Engineer: The site on this HK97 gp10 family phage protein from Archangiaceae is mostly helical, with hydrophobic side chains lying among charged ones. How can a nanobody cover the greasy parts while satisfying the charges?

The target sequence is: MPPRRNSRIRVKMKVDVRPLRLLRDNAQQVLRALDHPLRDAARLILDISLFFVPRGGAPGDPLNLADTAFLDGPFFNPERKSSTWTCGYAHPAAGAIHQGFHWGDALKPPPDFLRRATKGISRQLKKGVGTVLMQEIAKLTS

The starting nanobody is: QVQLQESGGGLVQAGGSLRLSCAASGSISDDDPLGWYRQAPGKQREFVAISAYTGDYLAGSVKGRFTISRDNAKNTVYLQMNSLEPEDTAVYYCNVYRFLGYYWGQGTQVTVSA

This is the structural model for those sequences.
Amino acid sequence: MPPRRNSRIRVKMKVDVRPLRLLRDNAQQVLRALDHPLRDAARLILDISLFFVPRGGAPGDPLNLADTAFLDGPFFNPERKSSTWTCGYAHPAAGAIHQGFHWGDALKPPPDFLRRATKGISRQLKKGVGTVLMQEIAKLTS
Amino acid sequence: QVQLQESGGGLVQAGGSLRLSCAASGSISDDDPLGWYRQAPGKQREFVAISAYTGDYLAGSVKGRFTISRDNAKNTVYLQMNSLEPEDTAVYYCNVYRFLGYYWGQGTQVTVSA
């Protein structure tokens, strides 16, 4: 049987260029300009989140939460004029661990640790996206 | 633009200590995450520590041995490395996360002998 839909936890960083005609009409060029900043943001979120993940368990054990870390992208959606980068953990218990489920004396990551890591860079990520979009606007209007 | 200059690397015996410094020049703000990665020969670059406005974060492998600190008046981040082990041998890179992603320094060599 496949795992439950909550067996993975993830953060998605999505940029949607539909609200502005100039960007929307040039979406592929604009969204590709965001690949590096979005990938670097996803990697940094993942790195920060590992601060919260316990180091217990044998290295390489498929049940070790830290070893299930992943980074995926870019995923372009031509219809919605958007690009998405994703990072997270693909552990069978990741959903419960991320919600801060308490049991026994075992070390646990703090609740919402992946979302907390995202807050550490969110202001810089938003500034970076804005800067790239302004640079693309400048190219398109020259 | 941002330029990063690392210093403080060197050769040290196992159990010893080093303090790395990274001076950032150019337009950076107190909110820009500043930190350290390292790369041993033949290995991928590895997260060590970062100082962000929400707090300081260290990789599990160095937690308890290394400390990161930041002096915003000098735009400088420090990595205090205690109880060094031979496996800590690497080139240590300073980085900042800003628009367009990461900006990297040139690196400083740390060598820990048995």

Analyst: Structures and binding outcomes here are all computed, with nothing measured at the bench. Numbering is sequential along each chain, not by an antibody scheme. Each design mutates the template, the best nanobody so far.

Engineer: Take Tyr57Asp, Tyr97Arg and Gly101Arg. Tyr57 in CDR2 covers target Ile48, Phe51 and Phe52. In CDR3, Tyr97 lies against target Asp40, Ala41, Leu44 and Gln124, and Gly101 grazes the surface. Beneficial, detrimental or neutral?

Analyst: Strongly detrimental in the prediction. No reliable pose emerges, possibly because charges replace rings on largely nonpolar patches.

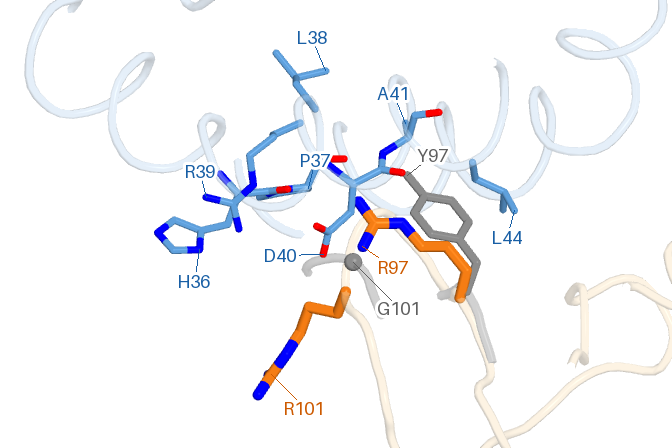
Tyr97Arg and Gly101Arg, overlaid on the template's pose near target Pro37, Asp40 and Leu44, with old side chains gray, new ones orange and target residues blue. In every panel, a dashed line is a polar contact in that particular model; the text goes by what most predictions agree on, which may be fewer bonds.

Engineer: What about Leu100Phe, Gly101Asn and Tyr102Val? The first two positions brush target Pro37, while Tyr102 packs and hydrogen-bonds at target Asp40 and Leu44. Is binding poorer?

Analyst: Yes, predicted binding is far poorer, and the placement is uncertain. Valine may be too short to replace that ring.

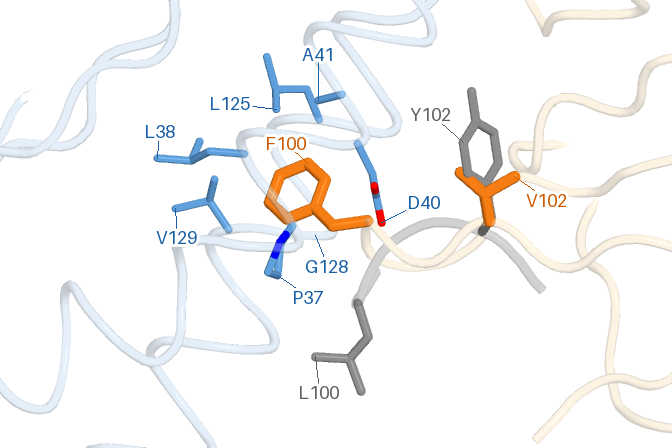
Leu100Phe and Tyr102Val near target Pro37, Asp40 and Leu125.

Engineer: Do Tyr53Arg, Tyr97Ile and Leu100Tyr give the target a stronger partner? Tyr53 rests on target Arg123, Tyr97 hydrogen-bonds to target Pro37's backbone, and Leu100 makes little contact.

Analyst: No, a much weaker one is predicted, without a dependable pose. Arg53 might repel target Arg123, and position 97 again loses its ring.

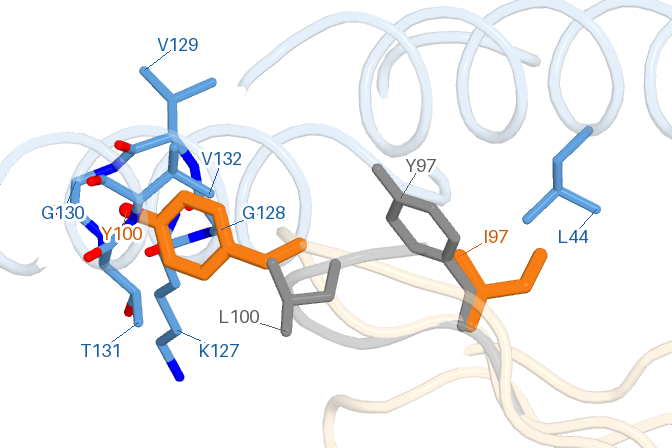
Tyr97Ile and Leu100Tyr, overlaid on the template's pose near target Leu44, Gly128 and Val132.

Engineer: How would you label Ala52Leu, Leu58Tyr and Gly101Tyr? Ala52 sits against target Gly120, Leu58 skims target Phe51, and Gly101 skims target Pro37 and Asp40.

Analyst: Detrimental, as modelled. All three add bulk, so crowding is plausible, but there is no trustworthy pose to confirm it.

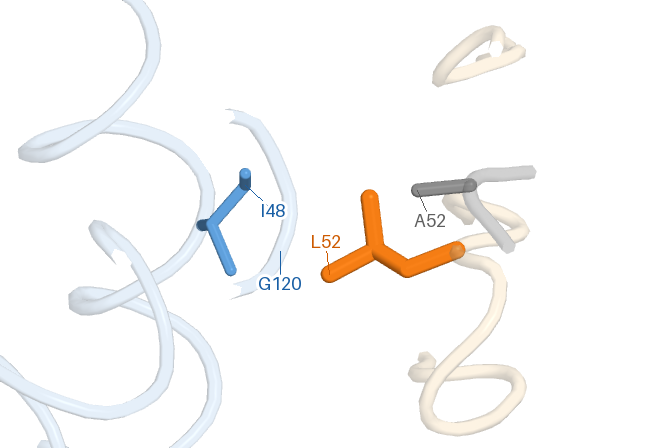
Ala52Leu near target Ile48 and Gly120.

Engineer: Consider Asp30Ser, Asp31Ile and Tyr53Asp. In CDR1, Asp30 has no steady contact and Asp31 forms a salt bridge with target Arg123. Tyr53 leans on that arginine and hydrogen-bonds to target Lys119's backbone. Does binding suffer?

Analyst: No, it is predicted to strengthen, and this becomes the template. Asp53 takes over the salt bridge and makes a backbone hydrogen bond with target Gly120. Ile31 packs against target Arg123 and Gln124, while Ser30 stays free. The arginine may prefer this arrangement of charge partner and nonpolar cover, though CDR3 contacts also shift and no mutation is isolated.

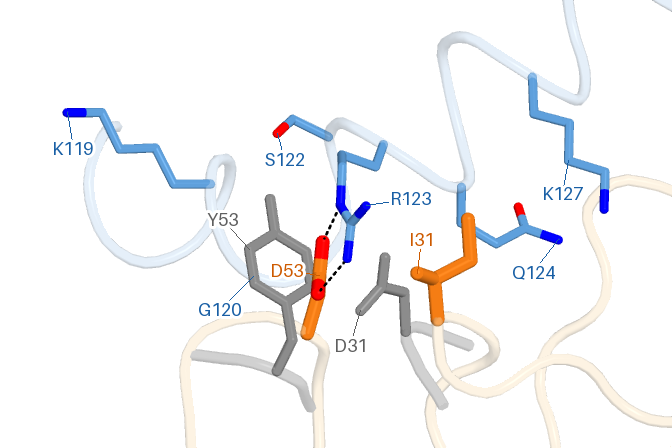
Tyr53Asp and Asp31Ile near target Gly120, Arg123 and Gln124.

Engineer: Do Tyr97Phe, Phe99Thr and Tyr102Phe make a stronger partner? Tyr97 still bonds to target Pro37's backbone, Phe99 now covers target Pro37, Leu125, Gly128 and Val129, among others, and Tyr102 rests on target Asp40.

Analyst: Yes, a stronger one by prediction, so all three enter the template. Phe97 keeps the tyrosine's packing and makes a backbone hydrogen bond to target Gln124. Phe102 covers target Asp40, Arg43 and Leu44. Thr99 touches target Thr131, and the binder's Leu100 settles into the patch Phe99 vacated. I infer that the hydroxyls were dispensable and the loop fits better overall.

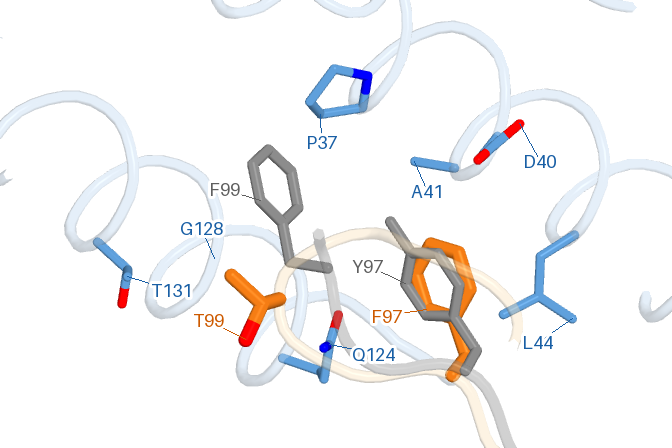
Phe99Thr and Tyr97Phe near target Leu44, Gln124 and Thr131.

Engineer: Which label fits Thr54Gly, Asp56Asn and Arg98Gln? Thr54 touches target Gly120, while Asp56 and Arg98 only graze target Phe51 and Gln124, respectively.

Analyst: Neutral in the prediction, so the template stays. Gly54 makes a backbone hydrogen bond with target Gly120, and the binder's Asp32 gains bonds to target Gln124 and Lys127. Asn56 and Gln98 remain peripheral, which may explain the tolerance.

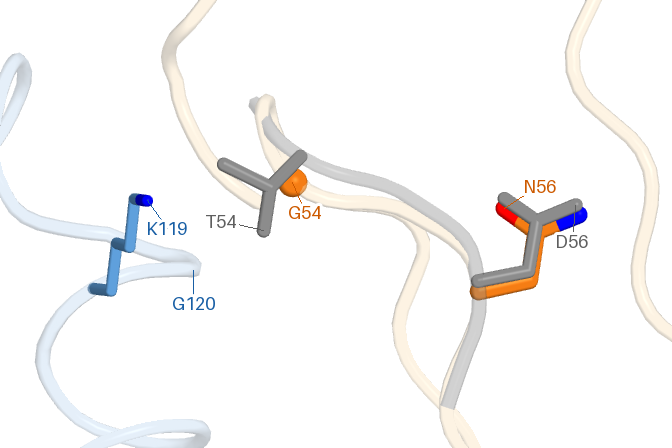
Thr54Gly and Asp56Asn near target Lys119 and Gly120.

Engineer: Do Ala52Ser, Asp56Phe and Tyr57Val weaken binding? Ala52 and Asp56 now make only glancing contact, while Tyr57 spans target Ile48, Phe51, Phe52 and Gly120.

Analyst: Yes, predicted binding drops sharply, with no convincing pose. Valine is hydrophobic but probably cannot span that patch.

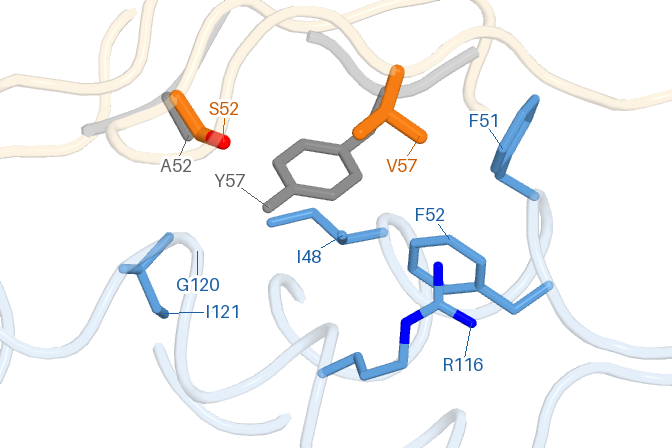
Tyr57Val and Ala52Ser near target Ile48, Phe51, Phe52 and Gly120.

Engineer: Is there a stronger partner in Ser29Pro, Tyr57Asn and Leu100Phe? Ser29 brushes target Lys127, Tyr57 covers the target's phenylalanine pair, and Leu100 nestles against target Pro37, Leu125, Gly128 and Val129.

Analyst: No, it is expected to be far weaker, and its placement is unresolved. Losing Tyr57's ring is again a suspect, and Phe100 may fit poorly.

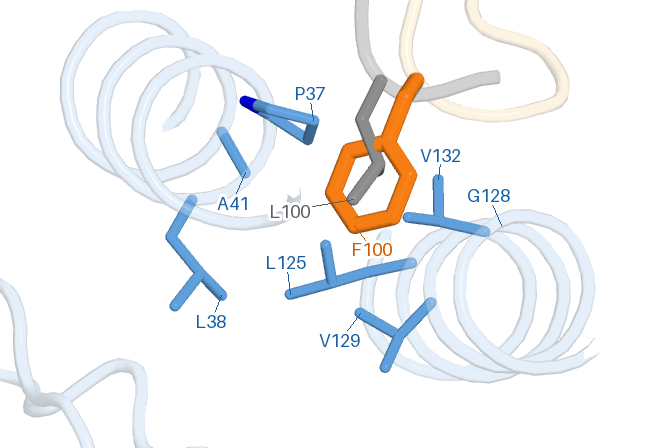
Leu100Phe near target Pro37, Leu125 and Val129.

Engineer: Give me a label for Asp53Thr, Thr54Gly and Phe102Arg. Asp53 pairs with target Arg123, Thr54 touches target Gly120, and Phe102 covers target Asp40, Arg43 and Leu44.

Analyst: Strongly detrimental, as computed, with no credible pose. Thr54Gly appeared in a neutral design, so suspicion falls on removing the salt bridge or putting a positive charge beside target Arg43.

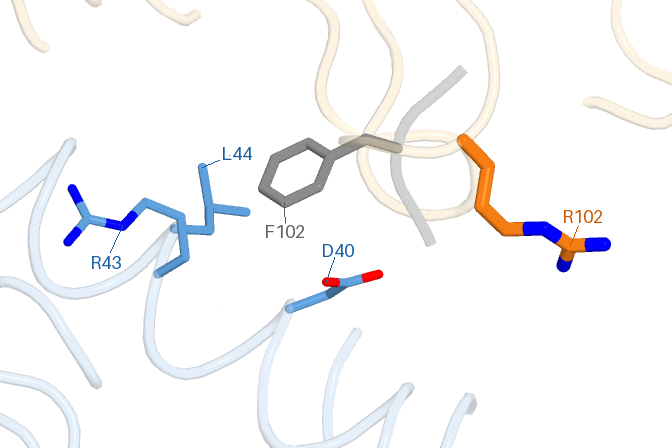
Phe102Arg, overlaid on the template's pose near target Asp40, Arg43 and Leu44.

Engineer: Is binding poorer with Asp53Tyr, Phe97Ser and Phe102Arg? Asp53 holds the salt bridge, and both phenylalanines lie on target Asp40 and Leu44.

Analyst: Yes, far poorer in the prediction, and no pose is well supported. The starting design managed with Tyr53, so the two missing CDR3 rings seem the likelier cause.

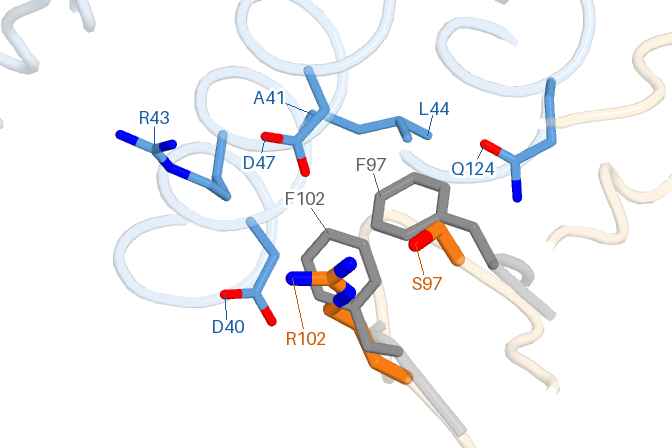
Phe97Ser and Phe102Arg, overlaid on the template's pose near target Asp40, Arg43 and Leu44.

Engineer: Would Ile31Leu, Phe97Val and Phe102Leu yield a stronger partner? Ile31 rests on target Arg123 and Gln124, and the rings share target Leu44.

Analyst: No, a much weaker one is modelled, without a settled pose. All three stay nonpolar, suggesting that size and shape matter beyond greasiness.

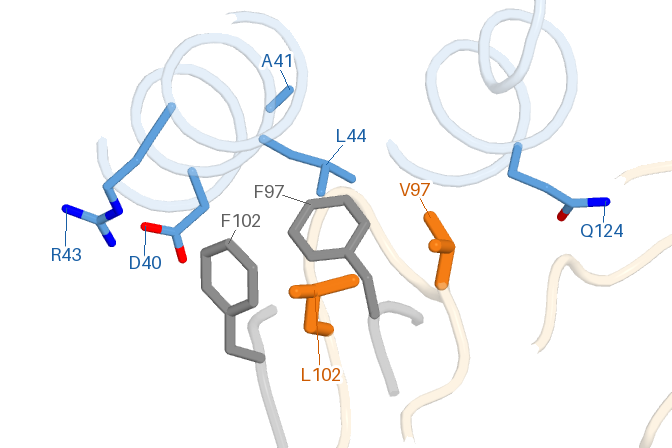
Phe97Val and Phe102Leu near target Asp40, Leu44 and Gln124.

Engineer: How do you classify Ile50Leu, Leu58Lys and Leu100Ile? Ile50 contacts target Ile48, Leu58 skims target Leu50 and Phe51, and Leu100 occupies the patch around target Leu125.

Analyst: Strongly detrimental by prediction. The binder's Leu50 still meets target Ile48 and Lys58 remains marginal, but Ile100 only grazes target Pro37 and Asp40. The binder's Lys63 also loses its hold on target Phe51. Branching nearer the backbone may keep Ile100 out of the patch, though either loss could contribute.

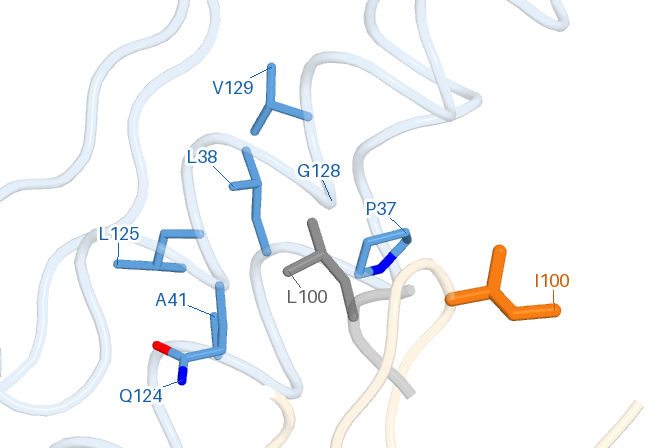
Leu100Ile near target Pro37, Leu125 and Val129.

Engineer: Do Ile31Val, Thr54Asp and Thr99Ile reduce binding? The old residues touch, in order, target Arg123 and Gln124, target Gly120, and target Thr131.

Analyst: Yes, predicted binding is weaker. Asp54 and Ile99 keep those contacts, but Val31 scarcely reaches its partners, and the binder's Phe97 loses its backbone bond to target Gln124. A looser grip around that glutamine may be responsible.

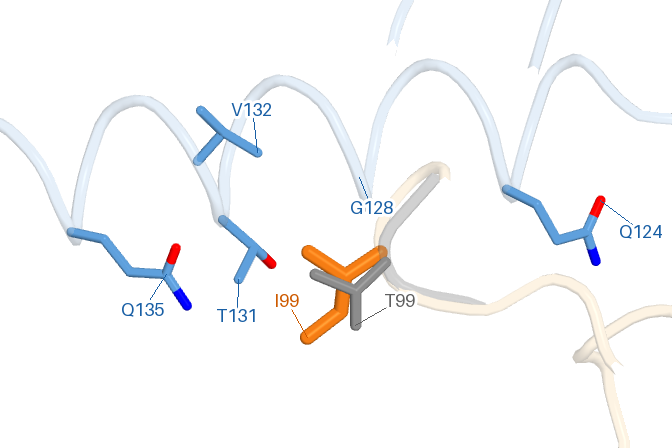
Thr99Ile near target Gly128, Thr131 and Val132.

Engineer: Do Asp32Arg, Ile50Leu and Leu58Gly make a stronger partner? Asp32 brushes target Gln124 and Lys127, Ile50 meets target Ile48, and Leu58 skims target Phe51.

Analyst: No, a far weaker one is predicted, with no reliable pose. Arg32 could be repelled by target Lys127, although both designs containing Ile50Leu fare badly.

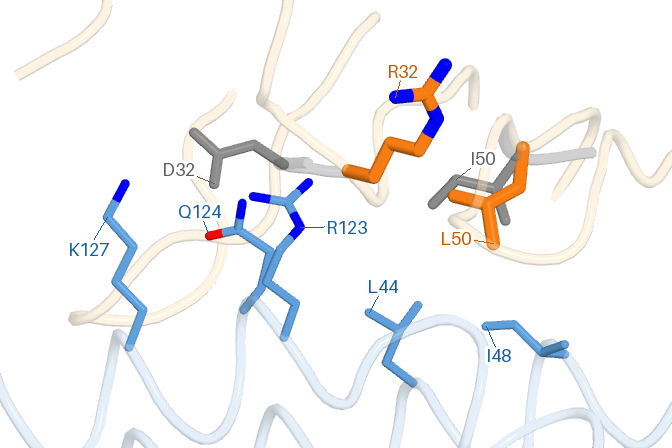
Ile50Leu and Asp32Arg near target Ile48, Gln124 and Lys127.

Engineer: Which design comes out best?

Analyst: The template carrying Asp30Ser, Asp31Ile, Tyr53Asp, Tyr97Phe, Phe99Thr and Tyr102Phe. Its predicted binding is far better than the start's, with moderate confidence in the interface.

Its sequence is: QVQLQESGGGLVQAGGSLRLSCAASGSISSIDPLGWYRQAPGKQREFVAISADTGDYLAGSVKGRFTISRDNAKNTVYLQMNSLEPEDTAVYYCNVFRTLGFYWGQGTQVTVSA

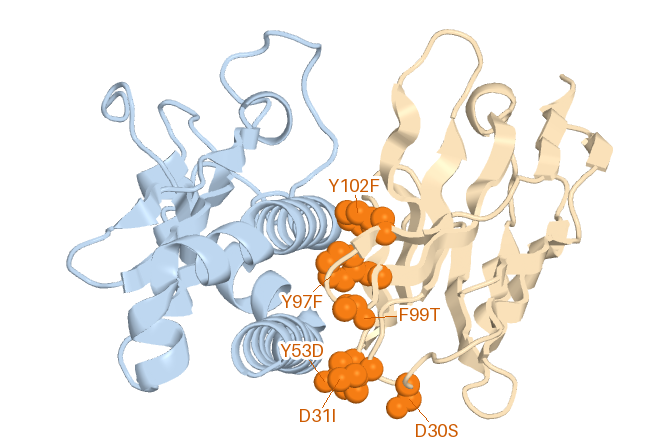
The whole final complex, with the target pale blue, the binder pale orange and side chains that differ from the start as orange spheres.

Engineer: What does this target want from a binder?

Analyst: The predictions favor aromatic rings at binder positions 97 and 102 over target Leu44, and Tyr57 across target Ile48, Phe51 and Phe52. They favor Leu100 against target Leu125 and Val129, alongside a small Thr99, and Asp53 with Ile31 at target Arg123. In the framework, Tyr37 hydrogen-bonds to target Asp47, Phe47 packs beside it, and Lys63 holds target Phe51, though none of these was varied.

They disfavor replacing the rings with aliphatic, polar or charged residues, exchanging Leu100 even for its isomer, and placing positive charges near the target's basic residues. Because mutations came in groups, each single-position preference remains an inference.